Scientist: The target is a MORN repeat protein from Fundidesulfovibrio.

Target sequence: MRVLFLLLLLAFTAVPARSMDQPSVSPEEMEERGGLIHKAGDNAPFTGLVRDLHASGKPRLEARYEAGRLAWSRLWYESGQLAEEVAVAQDTWTIKRYAENGRIEEETVARFRDGRKFSEQSRLWDESGVLRTEAGFQGGKLQGPLKEYAPDGALVRDEVYEQGKLVRKNK

Starting minibinder: EIYQFDLDETDDPALLEAAEAAVAEAKANGLTERAQDFTATIDGERYRIRVYPNPMPFLPPRVRIELL

The two are predicted to dock like this:
Amino acid sequence: MRVLFLLLLLAFTAVPARSMDQPSVSPEEMEERGGLIHKAGDNAPFTGLVRDLHASGKPRLEARYEAGRLAWSRLWYESGQLAEEVAVAQDTWTIKRYAENGRIEEETVARFRDGRKFSEQSRLWDESGVLRTEAGFQGGKLQGPLKEYAPDGALVRDEVYEQGKLVRKNK
Amino acid sequence: EIYQFDLDETDDPALLEAAEAAVAEAKANGLTERAQDFTATIDGERYRIRVYPNPMPFLPPRVRIELL
Repeated sequence: MRVLFLLLLLAFTAVPARSMDQPSVSPEEMEERGGLIHKAGDNAPFTGLVRDLHASGKPRLEARYEAGRLAWSRLWYESGQLAEEVAVAQDTWTIKRYAENGRIEEETVARFRDGRKFSEQSRLWDESGVLRTEAGFQGGKLQGPLKEYAPDGALVRDEVYEQGKLVRKNK
Repeated sequence: EIYQFDLDETDDPALLEAAEAAVAEAKANGLTERAQDFTATIDGERYRIRVYPNPMPFLPPRVRIELL
């Protein structure tokens, strides 16, 4: 059982020891074929750990693939601060991005169907840590609730969209 | 207003061209773990084009486009 999101959500647990002890390959050894990730020259889709380091030797990237499909990833700034974390559960991707000071900048939940992005929900924060935007998308168009907040956190826009068209304005 | 799409979610040739230019400029600046923001004006509308790193060098960077 993978516990990728629990590690990301709890922030108190290390990557499971199995993944820390496993042999790894670098991103430069990988290629994409037919929508699946392979180690270059291998006919089978890749299962395993991809790692990369900053020039300082600190971790830059750690990503787990299973049968050529991403299971989870983490990306770090050279300072050691987490920059991005991705977890995949079936066709749902949860993506979080952070500023170098650790402040959350973005949270996105994306759903895929038949290998293509079907929908997306995003939250965006500004440089002061204020939530500024909550929005949903389907097929690249606004879909569902759109909320916008002023720098002081006050709700200033509360709308509902269907296929990019405003269908209700609550504020 | 806010609009978001990845590159593969739009067929608009002008947006795609602006996004490709933004990706090229991001690569020229040096790709890091930090997203890079660019602006473009298309038919009088201003857009932010945010280029996110892709840690796999053979895959394109991810791009989000917002109408400003």

Colleague: All structures and binding outcomes here are computed predictions, not measurements.

Scientist: The first trial makes the binder mutations A35->P + M56->L. Is predicted binding tighter, looser or the same?

Colleague: Tighter, so this becomes the running best. In the binder's loops, L56 keeps methionine's contacts with target P27 and Y65 and trades V50 for I37, while P35 grazes target Y77. Leucine may suit that nonpolar patch, or proline may stiffen its loop; the trial cannot separate them.

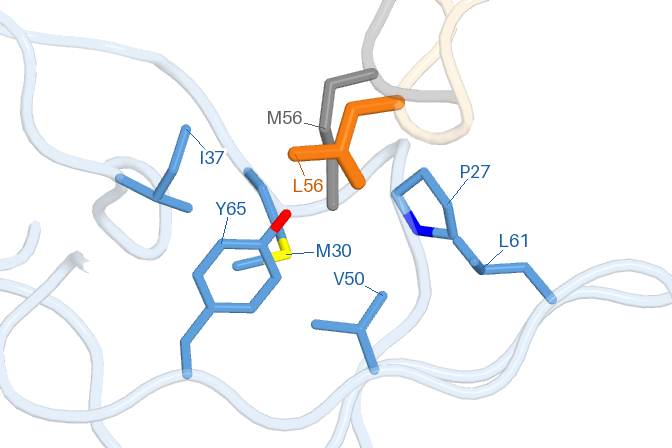
M56->L near target P27, I37 and Y65, with old side chains gray, new ones orange and target residues blue. Dashes in these pictures mark polar contacts in a single prediction; the description keeps to bonds found in a majority of the models.

Scientist: Is E9->S + E33->K predicted to bind more strongly than the running best?

Colleague: No, far more weakly. Binder E9 formed a salt bridge with target K117, and E33 with target R60. Serine drops one negative charge and lysine reverses the other, which may be why no reliable bound arrangement emerges.

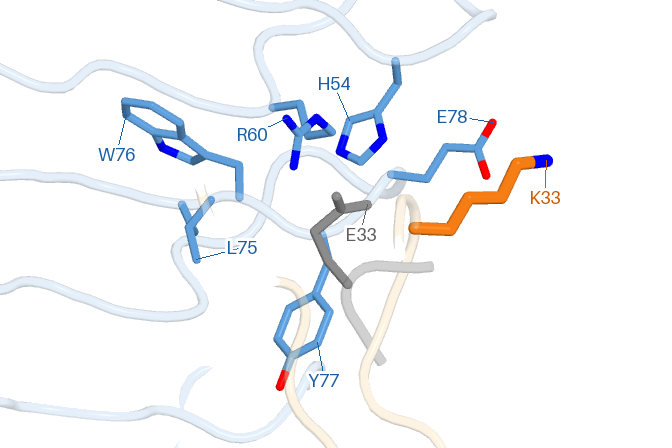
E33->K near target H54, R60 and Y77.

Scientist: True or false: D6->E + E33->L + R34->K + L59->A strengthens predicted binding.

Colleague: False; it gets much weaker. Binder E6 and K34 preserve salt bridges to target K117 and E100. However, L33 cannot pair with target R60, and A59 gives up leucine's contact with target E32. Either loss could contribute.

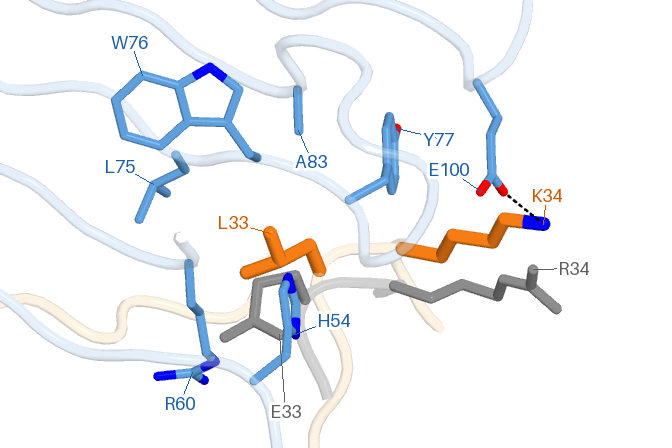
E33->L + R34->K near target R60, Y77 and E100.

Scientist: How does predicted affinity change with E33->R + R62->E?

Colleague: It falls sharply, with no dependable placement of the binder. Glutamate at 62 might have relieved repulsion from target R97, but arginine at 33 replaces target R60's partner with a like charge, a plausible cause.

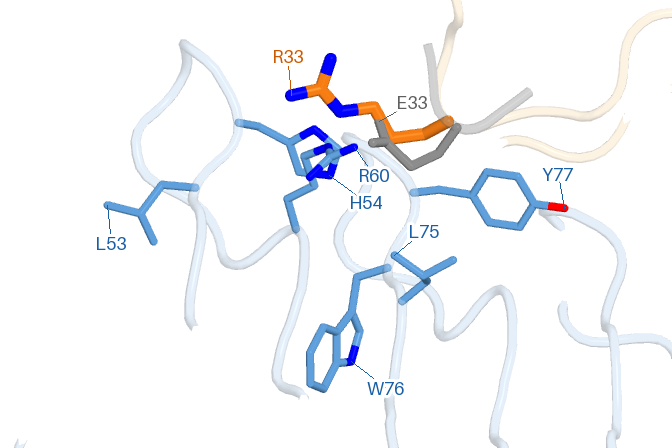
E33->R near target H54, R60 and Y77.

Scientist: Would E1->F + Q4->N make the binder better?

Colleague: Probably not; predicted binding looks unchanged, so the running best stays. At the binder's tip, F1 rests on target E148, which glutamate only brushed. In the first strand, the shorter N4 loses glutamine's contact with target L124. These small changes may cancel or matter little.

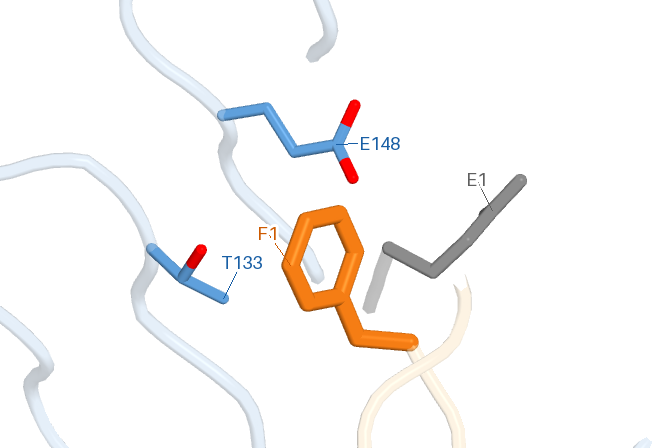
E1->F near target T133 and E148.

Scientist: Is the binder predicted to be worse after Q4->I + F58->Y + L59->Y + R64->Y?

Colleague: Yes, much worse. Binder I4 meets target F137, Y58 adds hydrogen bonds to the backbone of target M30 and E31, and Y59 reaches target W93. But replacing R64 removes salt bridges to target E106 and E120, and the binder shifts, separating its E9 from target K117. The lost charge pairs may outweigh the gains.

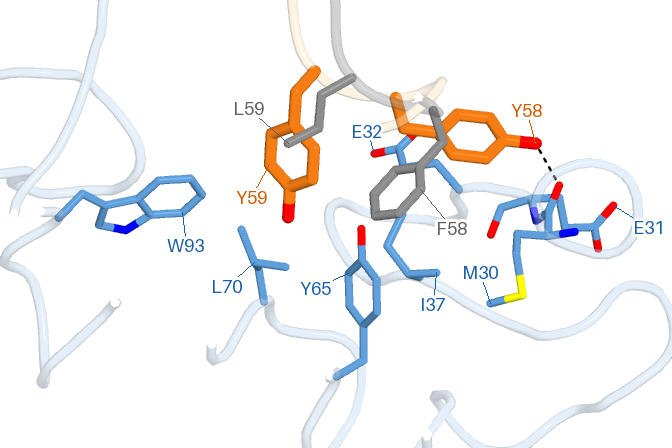
F58->Y + L59->Y near target M30, E31 and W93, with the old binder laid onto the new pose.

Scientist: What is the predicted verdict on E33->K + F58->M?

Colleague: Looser. Binder K33 finds a salt bridge with target E78 but abandons H54, R60, L75 and Y77. Binder M58 keeps target M30 and E31 while losing E32 and I37, suggesting that the aromatic ring covers this patch better.

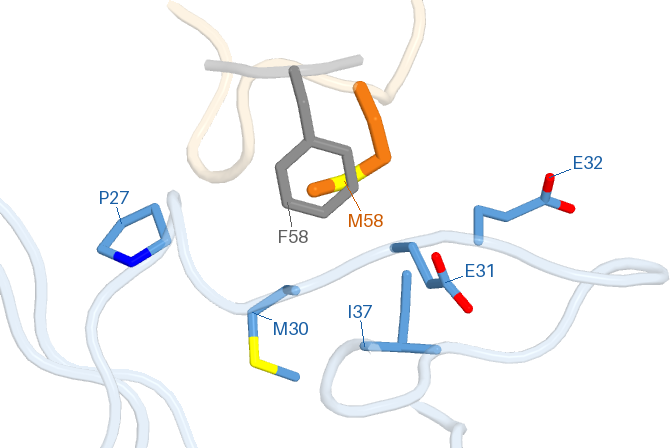
F58->M near target M30, E31, E32 and I37.

Scientist: Does P35->W + P55->L give a stronger predicted binder than the running best?

Colleague: Yes, stronger, and it carries forward. Binder W35 lies against target E105, while L55 exchanges proline's contacts with target R60 and L61 for nonpolar packing on L75. The binder shifts, its I2 reaching target F137 and its Q4 hydrogen bonding to target E120 and S122. The benefit may come from this overall repositioning.

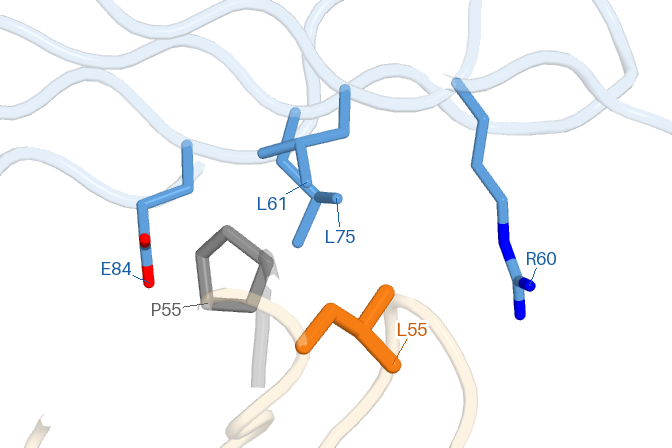
P55->L near target R60, L61 and L75.

Scientist: True or false: E9->D + L31->N + L55->I + L56->Y improves predicted binding.

Colleague: False; it weakens greatly. The shorter binder D9 loses the salt bridge to target K117, and N31 loses a backbone hydrogen bond to target R60. Binder I55 still touches target L75, but Y56 leaves the nonpolar L61, A63, Y65 and L70 to hydrogen bond with S73 and E84. Those bonds may be poor compensation.

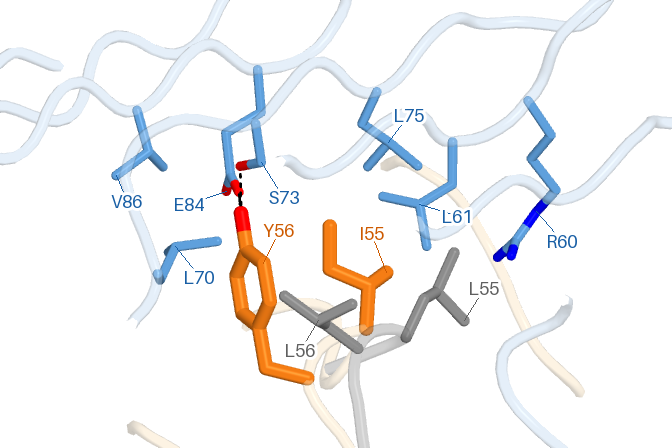
L56->Y + L55->I near target S73, L75 and E84.

Scientist: What happens to predicted affinity with Y3->W + F5->M?

Colleague: It drops steeply. In the binder's first strand, Y3 lay against target K141 and F5 against G140, and neither replacement keeps that contact. The binder moves and its Q4 loses both side-chain hydrogen bonds, so the original rings may help seat this strand.

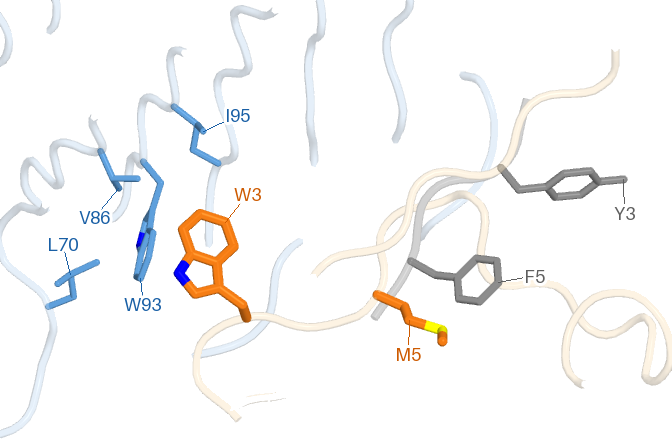
Y3->W + F5->M, with target L70, V86, W93 and I95 drawn and the old binder laid onto the new pose.

Scientist: Would T10->M + R34->K + W35->P + P61->H improve the binder?

Colleague: Probably, yes; predicted binding improves, making this the running best. Binder M10 settles against target G140, where threonine only skimmed G139. Binder K34 pairs with target E100 instead of E105, and the restored P35 meets target R97, as do binder P53 and the backbone of E33. H61 makes no lasting contact. A closer fit around R97 may help, though no single mutation can be credited.

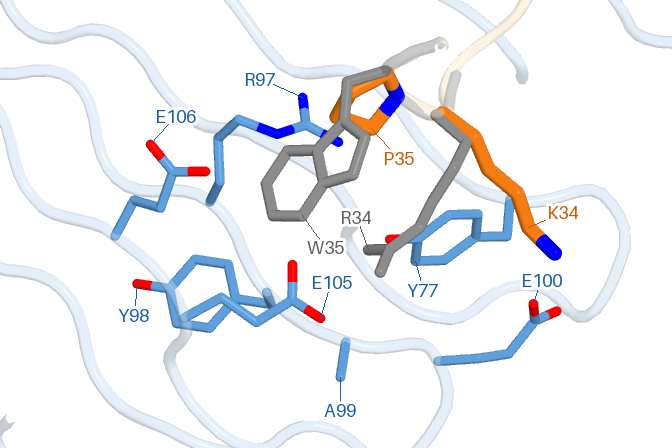
R34->K + W35->P near target R97, E100 and E105.

Scientist: Is predicted binding worse after Y3->F + Q4->E + L31->I + R50->Q?

Colleague: Yes, worse. Binder F3 keeps its contact with target K141, and I31 gains a backbone hydrogen bond to target R60. But E4 puts negative charge beside target E106 and E120, while Q50 gives up a salt bridge to E106. Both seem ill suited to this acidic patch.

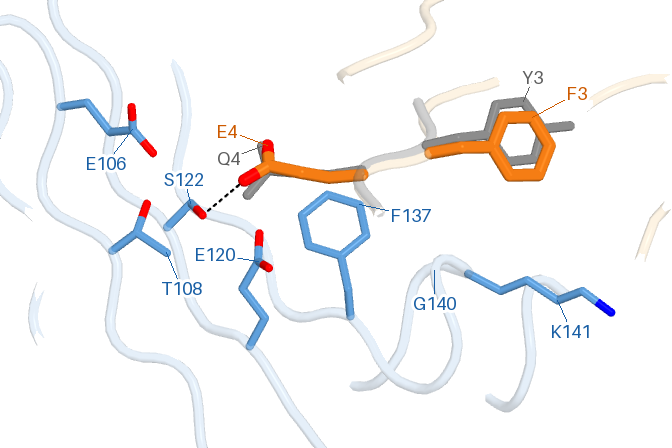
Q4->E + Y3->F near target E106, E120 and K141.

Scientist: Tighter, looser or the same for E33->I + L56->F?

Colleague: Looser, by prediction. Binder I33 packs among target H54, L75, W76 and Y77 but forfeits the R60 salt bridge. The bulkier F56 reaches target P27, V50 and Y65, while neighboring binder P57 loses P27 and M30. Extra nonpolar packing apparently does not repay those losses.

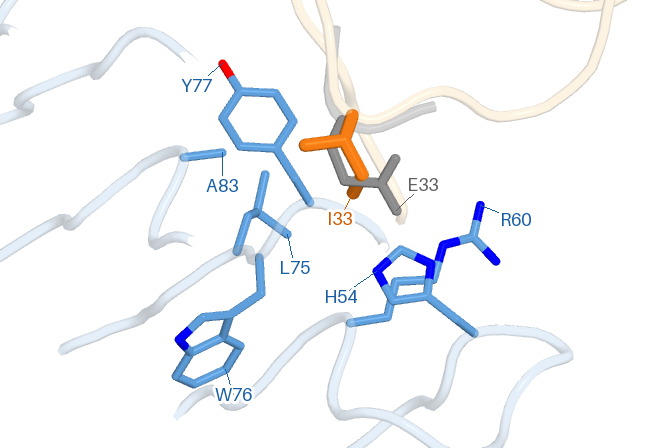
E33->I near target H54, R60 and Y77.

Scientist: Is Q4->M + D8->E + M10->T + K34->V expected to bind more strongly?

Colleague: No, much more weakly. Binder M4 keeps its backbone bond to target G140 but cannot replace glutamine's hydrogen bonds to E120 and S122. Binder T10 loses its hold on G140, V34 cannot pair with target E100, and position 8 stays out of steady contact. The missing polar bonds are likely contributors.

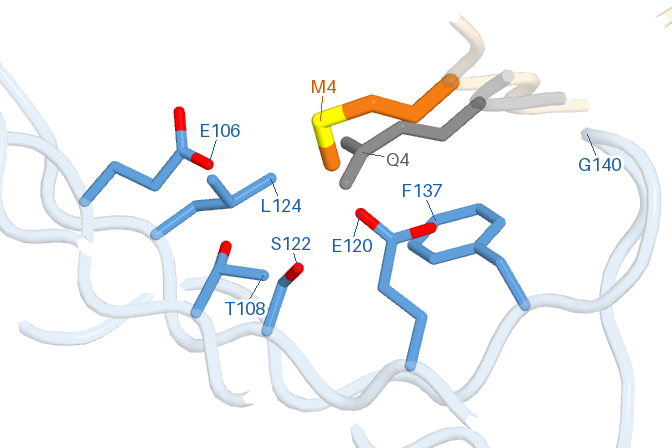
Q4->M near target E120, S122 and F137.

Scientist: True or false: E33->R + P60->V strengthens predicted binding.

Colleague: False; it becomes far weaker. Binder R33 loses the salt bridge with target R60 and sits near the positive R97, while binder K34 separates from target E100. Binder position 60 makes no steady contact either way, so the charge reversal is the likelier cause, though an effect on loop shape remains possible.

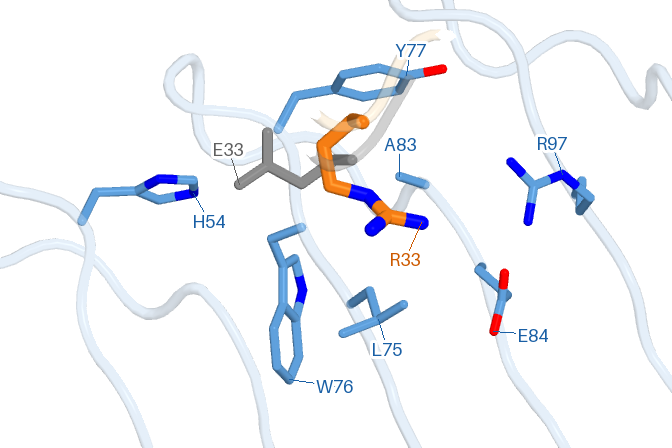
E33->R near target H54, Y77 and R97.

Scientist: How does predicted affinity respond to D11->W + P53->Y?

Colleague: It falls. Binder W11 still touches target K141 but lacks aspartate's salt bridge. Binder Y53 loses proline's packing on target L75 and R97, perhaps because the larger ring fits poorly or the loop changes shape.

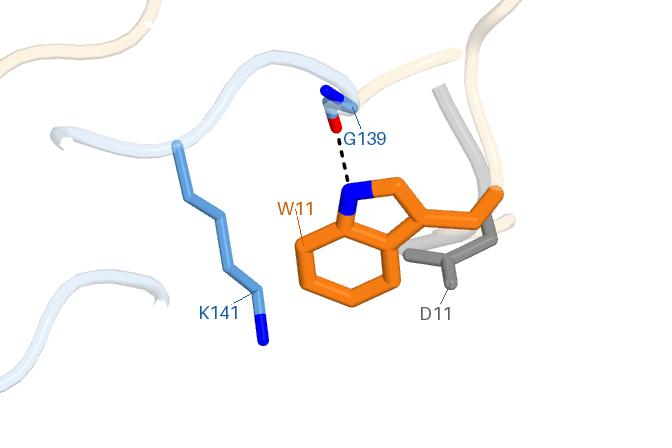
D11->W near target G139 and K141.

Scientist: Which design is best overall?

Colleague: The one from trial 11, predicted to bind far better than the start, with a confidently modeled interface. It carries T10->M + R34->K + A35->P + P55->L + M56->L + P61->H.

Final sequence: EIYQFDLDEMDDPALLEAAEAAVAEAKANGLTEKPQDFTATIDGERYRIRVYPNLLPFLPHRVRIELL

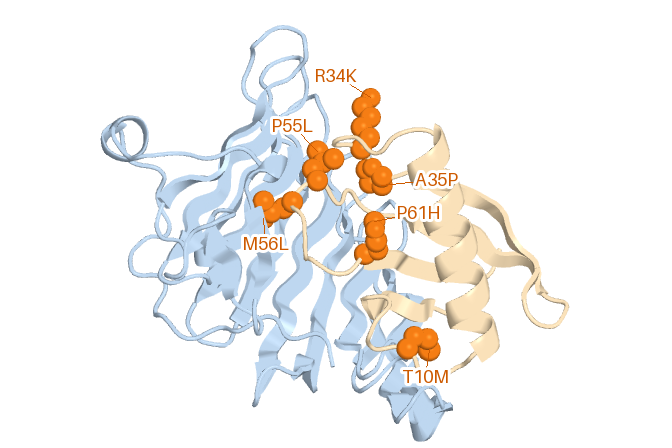
The final complex, with the target pale blue, the binder pale orange and side chains that differ from the start as orange spheres.

Scientist: What does this target want from a binder?

Colleague: The predictions favor matched charges: binder D6 and E9 for target K117, D11 for K141, E33 for R60, K34 for E100, and R50 for E106. Every variant replacing E33 fares worse, although each has other mutations too.

In the binder's first strand, they favor I2 against target F137, Y3 and F5 along K141 and G140, and a neutral Q4 hydrogen bonding to E120 and S122, with M10 nearby on G140. In its loops, they favor compact prolines at 35 and 53 against target R97, leucines at 55 and 56 on L75 and L61, and F58 over M30 through E32 and I37.

Since mutations come in groups, these preferences are inferences. The predictions argue against positive charge at binder position 33, negative charge at 4, bulky rings at 53 or 56, and trading established salt bridges for nonpolar contact.